Interviewer: How does a small protein cover exposed hydrophobic side chains while satisfying the charges around them? That is the problem at this site on dihydrofolate reductase from Micrococcaceae.

The target is: MHHHFSEDFLPHESARQIGMIWAHSAERVIGVDGDIPWRLPEDLAFFKHVTEGHPVIMGRKTWESIPAAFRPFSDRTNIVLTTQAETRNQVSAAGGHAVDSIAEALDIAYNSEGSEQVWIVGGGAIYEALEPMANLAVVTTVDTQVEGDTLAPELGVGWEHVTSSPAGEGWIESEKQQLRYRVDVYQRKG

The starting minibinder, 89 residues long, is: GLTEDELREYVAEKINDFVDKYYDKFAKRGLGGLGNYYYVEAEDLPDGYNEKIVKIAIAASEELIEFFSDNEEIVKELKELIEELKKLL

Folding the sequences together gives this model.
């Protein structure tokens, strides 16, 4: 696993956390025509490191973007929020949990292994719907210019910056790509 | 032969090279990063995964033939990729 983050990088809380995690371009683009517009294995490895062992909540399009051989994500309770019956059947047959309400999604998540953290993993509509309940945001910024149709959520004045990698300003150089990136962590204010 | 990590990286690179050649068509289906899964998410496969990772890549390539059945060039090249992957078994 090629990431440079200590296990102390993220905040430790005694209460359950609901976190959002995403990556976006310098212009805050997270998607172009239903795809992620960069290839950054270090970010996928970081995503796995953060979410592994904990329940994840996603929408239909995010579920469908995961290749069939790799969904549900291993060692994570996969919860897919969707009203489409065909998608619900596919999710259940694969070993995920399909639900059509936020209340049910959270109920499953809170009764899952690793429920001290619940991770919202996209897409845009799911971030928007669950943001009022989230208290942690883990944001990768990829230093690239992309025109795209889907933007990352905006974190308002109720959020404060907690930590980053690298500390302060600057970038991590990708070992496998000619891309730079950084991770910023935000918490909801008190 | 290759270590498990080297085989996983080799398969990931082969998939990514193919994806790059037809990027517009793969990206429209959310598969622009497909090869990274063979490197990152396949890490936790059970013992003996070298053969299993190759078989999974073959099966996924066969499914892609169905997705792109109206493009004879992509289908031909997917069949060539499948034959190349079979040499690893």
């Amino acid at each position: 696993m090629h990431h440079h983050f200590s296990e102390d990088f993220l905040p430790h809380e005694s209460a359950r956390q609901i976190g959002m995690i995403w990556a976006h371009s310098a212009e805050r683009v997270i998607g172009v025509d239903g795809d992620i517009p960069w290839r950054l294995p270090e970010d996928l490895a970081f995503f796995k490191h953060v979410t592994e062992g904990h329940p994840v909540i996603m929408g239909r399009k995010t579920w469908e973007s995961i290749p069939a051989a790799f969904r549900p994500f291993s060692d994570r309770t996969n919860i897919v929020l969707t009203t489409q019956a065909e998608t619900r059947n596919q999710v259940s047959a694969a070993g995920g949990h399909a639900v059509d309400s936020i209340a049910e999604a959270l109920d499953i998540a809170y009764n899952s292994e690793g429920s001290e953290q619940v991770w919202i993993v996209g897409g845009g509509a799911i971030y928007e719907a669950l943001e009022p309940m989230a208290n942690l945001a883990v944001v990768t910024t990829v230093d690239t210019q992309v025109e795209g149709d889907t933007l990352a959520p905006e974190l308002g004045v109720g959020w404060e910056h907690v930590t980053s990698s690298p500390a302060g300003e600057g970038w991590i150089e990708s070992e496998k790509q000619q891309l730079r990136y950084r991770v910023d962590v935000y918490q909801r204010k008190g | 032969g290759l270590t498990e990590d080297e085989l996983r990286e080799y398969v990931a690179e082969k998939i990514n090279d193919f994806v790059d050649k037809y990027y517009d068509k793969f990206a429209k289906r959310g598969l622009g990063g497909l090869g990274n899964y063979y490197y990152v998410e396949a890490e936790d496969l059970p013992d003996g995964y070298n053969e299993k990772i190759v078989k999974i890549a073959i099966a996924a390539s066969e499914e892609l033939i169905e997705f792109f059945s109206d493009n004879e060039e992509i289908v031909k090249e997917l069949k060539e990729l499948i034959e190349e992957l079979k040499k690893l078994l």

Designer: Every structure and binding outcome here comes from computational prediction, with nothing measured. In the starting model, the binder's second helix lays Tyr37, Tyr38 and Val40 across a target patch that includes Leu44, Pro67 and Phe70. Around it, acidic binder residues pair with the target's Arg39, Lys48, Arg76 and Lys176. Each candidate makes one swap in the template, meaning the best design so far.

Interviewer: What does Y37H do in the second helix?

Designer: It is predicted to impair binding. Tyr37 lies against the target's Leu44, Ile66, Pro67 and Phe70, whereas the histidine candidate has no reliable placement. A smaller, more polar ring probably suits that greasy surface less well.

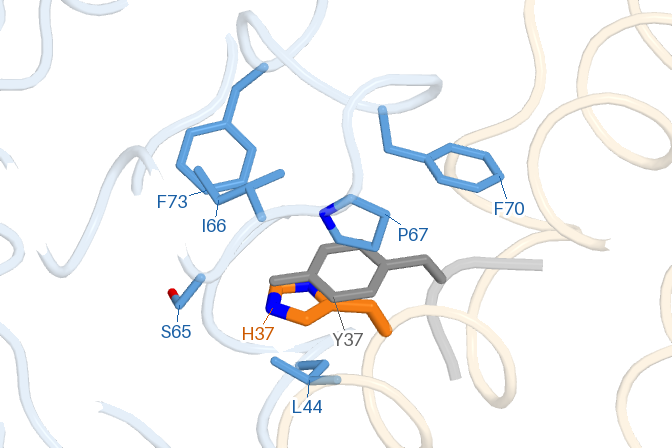
Y37H, with the old side chain gray, the new one orange, and target residues including Leu44, Pro67 and Phe70 blue. Here and below, any dashes link polar atoms that lie close in one sampled model; the description keeps to bonds found in a majority of the models.

Interviewer: And K28H, in the first helix?

Designer: Predicted affinity decreases. Lys28 only grazes the target's Asp33, yet with histidine the binding arrangement becomes uncertain. Losing a positive charge near an acidic loop may matter, though so faint a contact explains little.

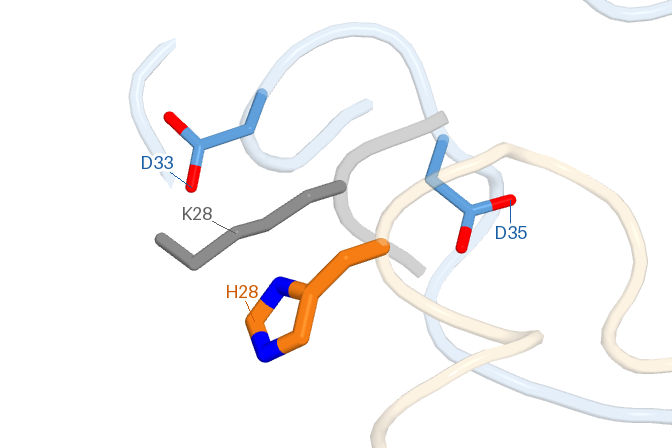
K28H beside the target's Asp33 and Asp35.

Interviewer: How does A27T fare next door?

Designer: It is a poorer predicted binder. Ala27 rests against the target's Asp35, and no dependable complex emerges with threonine. Its branched side chain may crowd that spot, and it also favors helices less than alanine does.

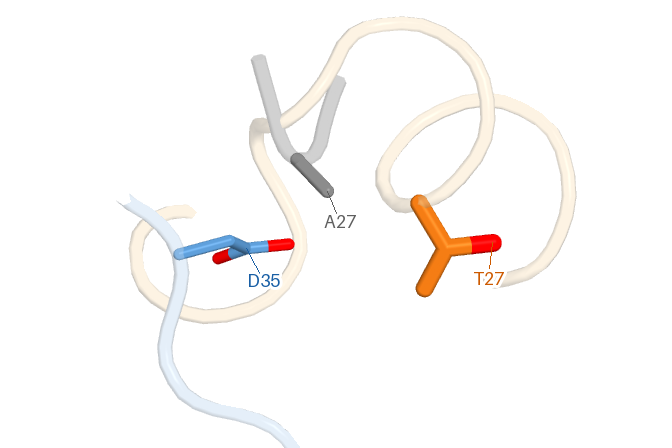
A27T next to the target's Asp35.

Interviewer: What about reversing a charge in the second helix with E41K?

Designer: That is expected to hurt. Glu41 touches the target's Phe70 and Phe73 and forms a salt bridge with its Arg76. Lysine would plausibly turn that attraction into repulsion, though the candidate's position is too uncertain to show it.

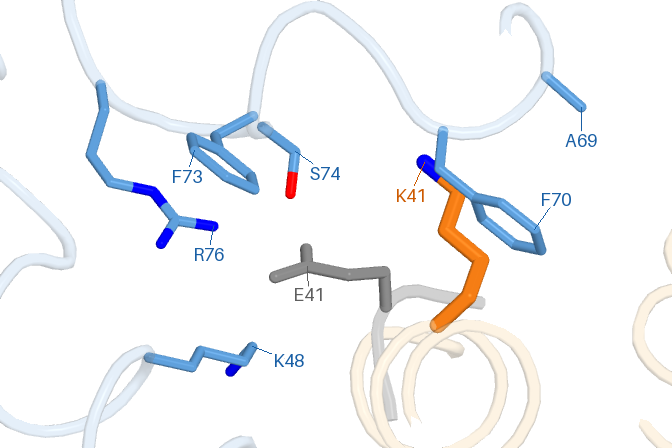
E41K among the target's Lys48, Phe70, Phe73 and Arg76.

Interviewer: What happens with Y37L?

Designer: Leucine is predicted to impair binding, and no trustworthy arrangement replaces tyrosine's contacts with the hydrophobic patch. Being nonpolar is apparently not enough, so the ring's reach or flat shape may count.

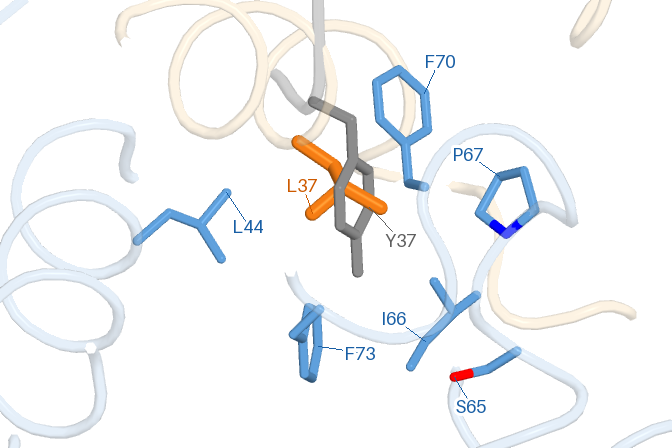
Y37L facing the target's Leu44, Ile66, Pro67 and Phe70.

Interviewer: And V19K, back in the first helix?

Designer: Predicted affinity decreases, so the starting design remains the template. Val19 just brushes the target's Arg39, and the lysine version cannot be placed with confidence. A positive charge could repel that arginine, or losing valine could disturb the binder's own packing.

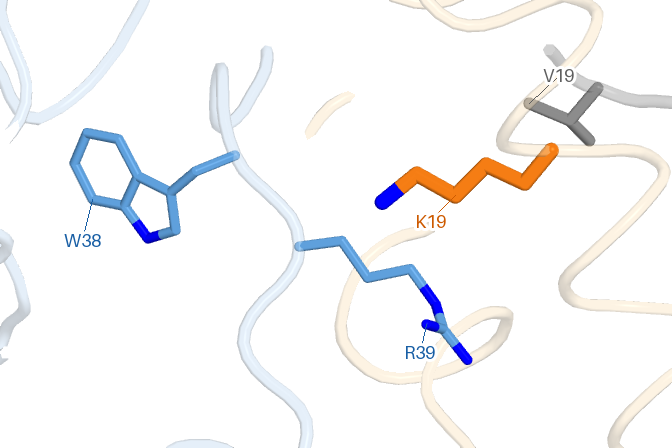
V19K near the target's Trp38 and Arg39.

Interviewer: What comes of A57L, in the third helix?

Designer: It is a far better predicted binder and becomes the template. Neither alanine nor leucine here keeps a consistent contact with the target, but the binder shifts position. Its Tyr23 now meets target Arg39, its Tyr37 reaches target Phe73, and its Tyr39 meets target Pro41. Meanwhile the binder's Glu9, Asn16 and Ala27 lose their respective contacts with the target's Lys176, Arg39 and Asp35. Leucine may fill space between the binder's helices and so alter the face they present.

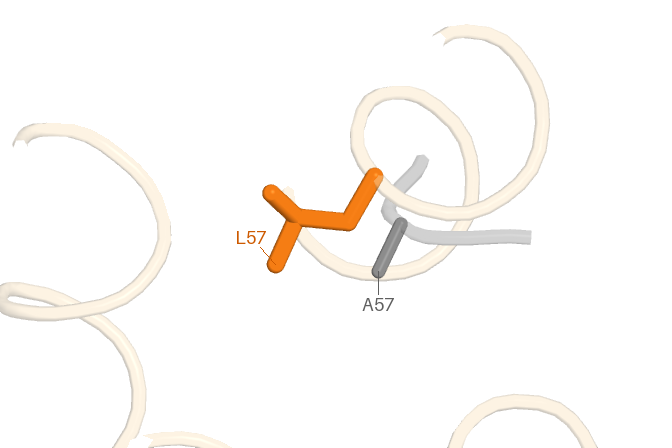
A57L, with the old binder laid onto the new pose and no target residue close enough to draw.

Interviewer: How does Y37V do on this template?

Designer: It is expected to hurt badly. Tyr37 now spans the target's Leu44, Pro67, Phe70 and Phe73, and valine leaves the complex unresolved. Taken with histidine and leucine, this suggests that the patch needs a large aromatic side chain.

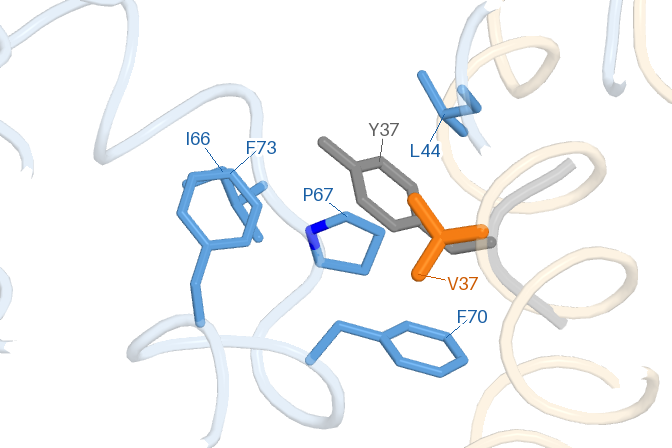
Y37V with the target's Leu44, Pro67, Phe70 and Phe73.

Interviewer: What about A60G, in the third helix?

Designer: Predicted affinity increases, and the swap is carried forward. Ala60 presses on the target's Phe70, while glycine only skims that residue and neighboring Ala69. In exchange, binder Ala59 meets target Ala69, and binder Glu63 settles against target Pro67 and Ala68. Glycine usually costs helix stability, but removing a methyl group may let this helix fit the loop more closely.

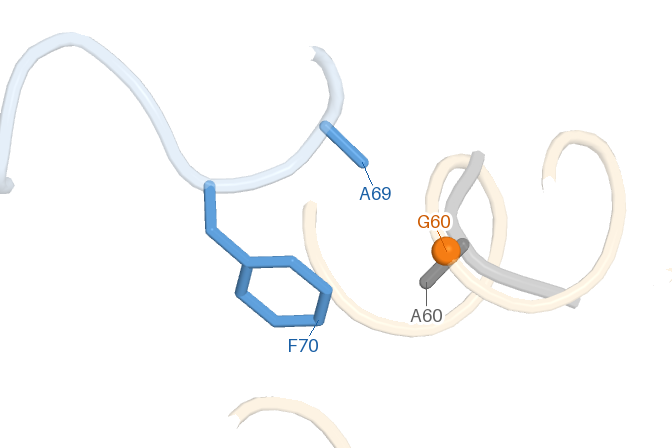
A60G opposite the target's Ala69 and Phe70.

Interviewer: What is the effect of V19A?

Designer: It is predicted to impair binding severely. Val19 still has only a glancing contact with target Arg39, yet alanine leaves no convincing bound arrangement. Charge repulsion cannot explain both this and the lysine result, so a likelier common cause is that valine supports the binder's fold.

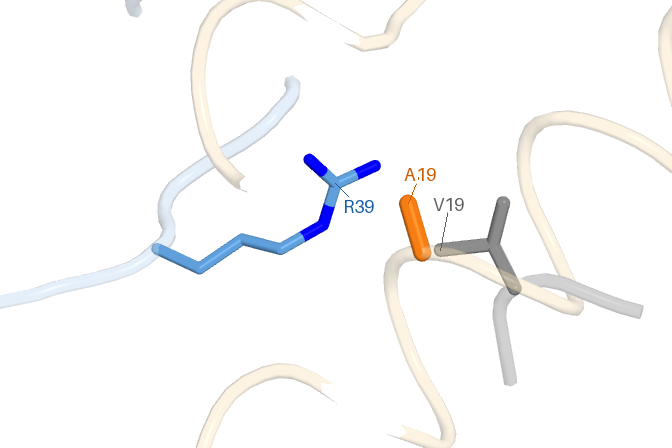
V19A close to the target's Arg39.

Interviewer: And V40F, in the second helix?

Designer: That candidate is a much poorer predicted binder. Val40 nestles against the target's Pro41, Leu44 and Ala45. Phenylalanine keeps the latter two, loses the proline and reaches target Met1 and Lys48. The binder's Asn36 and Glu43 gain contacts with target Arg39 and Lys176, but its Glu41 loses a salt bridge to target Lys48 and its Ala59 leaves target Ala69. The ring seems too bulky to fit without disturbing its surroundings.

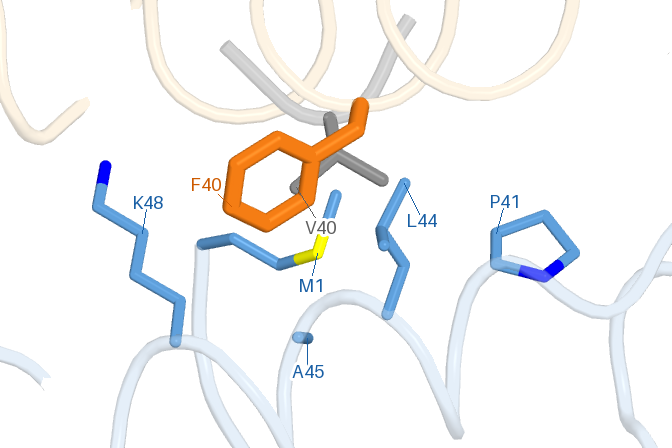
V40F amid the target's Met1, Pro41, Leu44, Ala45 and Lys48.

Interviewer: Y23F removes a hydroxyl from the first helix. What follows?

Designer: Predicted affinity decreases sharply. Both rings lie against the target's Arg39, while elsewhere binder Glu63 loses touch with target Pro67. The hydroxyl may help position the binder, but the contacts do not account for so large an effect.

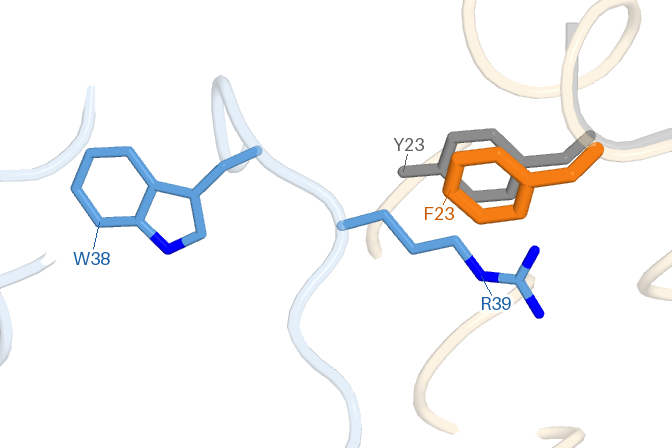
Y23F alongside the target's Trp38 and Arg39.

Interviewer: How about I56M, in the third helix?

Designer: It is expected to hurt. Either side chain contacts the target's Phe70. Binder Tyr39 picks up target Met1, while binder Glu63 loses its packing against target Ala68. Stiffer, branched isoleucine may hold this region in place better than flexible methionine.

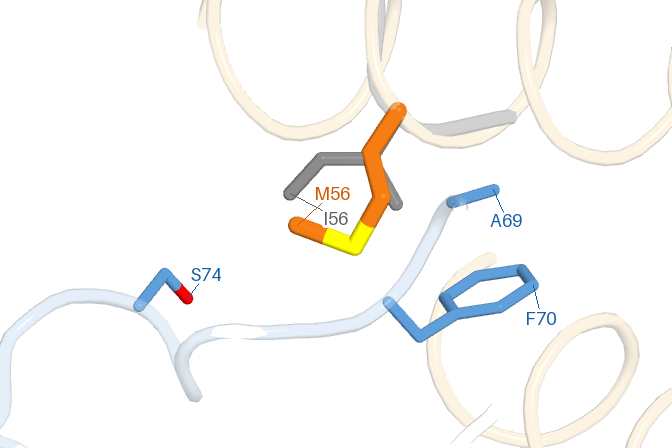
I56M by the target's Ala69, Phe70 and Ser74.

Interviewer: What does D44L do in the second helix?

Designer: It makes a poorer predicted binder. Asp44 forms a salt bridge with the target's Lys48, which leucine scarcely reaches. The binder's Asn36, Tyr37 and Tyr39 gain contacts, but its Ala59 and Glu63 lose contacts along the target loop from Pro67 to Ala69. The gains apparently fail to repay those losses and the missing charge pair.

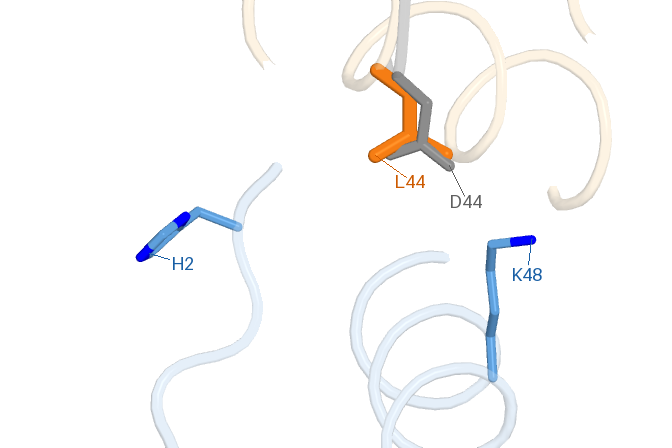
D44L near the target's His2 and Lys48.

Interviewer: And G32R, early in that helix?

Designer: It is predicted to improve binding and joins the template. Gly32 hardly meets the target's Asp35. Arginine lies against that aspartate, forms a salt bridge with it and makes a backbone hydrogen bond to it. A long, positive side chain seems well matched to this acidic loop residue.

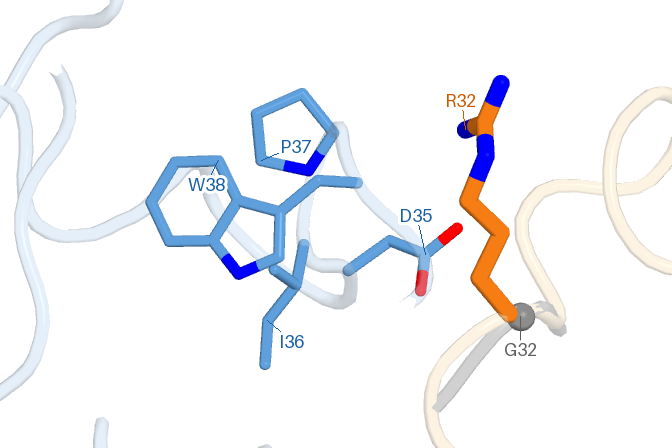
G32R with the target's Asp35, Ile36, Pro37 and Trp38.

Interviewer: Which design comes out best overall?

Designer: The one carrying A57L/A60G/G32R, a far better predicted binder than the start, with a confidently modelled interface.

Its sequence is: GLTEDELREYVAEKINDFVDKYYDKFAKRGLRGLGNYYYVEAEDLPDGYNEKIVKILIAGSEELIEFFSDNEEIVKELKELIEELKKLL

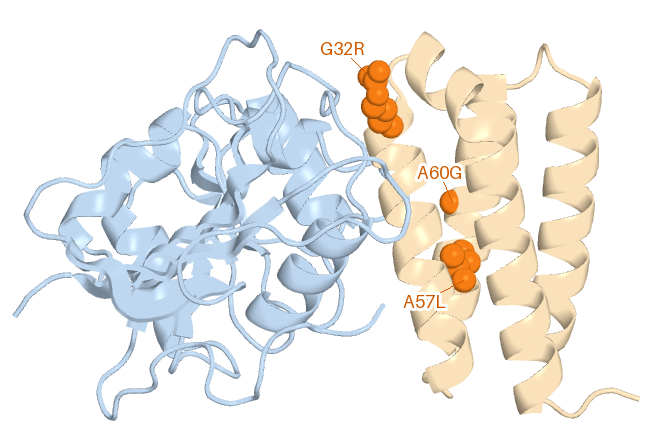
The whole final complex, with the target pale blue, the binder pale orange and the side chains changed by A57L/A60G/G32R as orange spheres.

Interviewer: So what does this target want from a binder?

Designer: The predictions favor a closely fitted hydrophobic center. That means a large aromatic ring at binder position 37, compact valine at 40 and isoleucine at 56, covering the target's Leu44 and Phe70 between them. Around the edge they favor complementary charges: binder Arg32 for target Asp35, binder Glu41 and Asp44 for target Lys48, and binder Asp20, together with Tyr23, for target Arg39.

They also favor Val19 and Leu57 in the binder, probably as structural support, and Gly60 where the third helix passes the target's loop. The changes to avoid are shrinking Tyr37, putting a bulky ring at 40, stripping the hydroxyl from Tyr23 and giving up the acids at 41 and 44. Even lightly engaged binder positions such as 19 and 28 call for care, since replacing them can lower predicted affinity.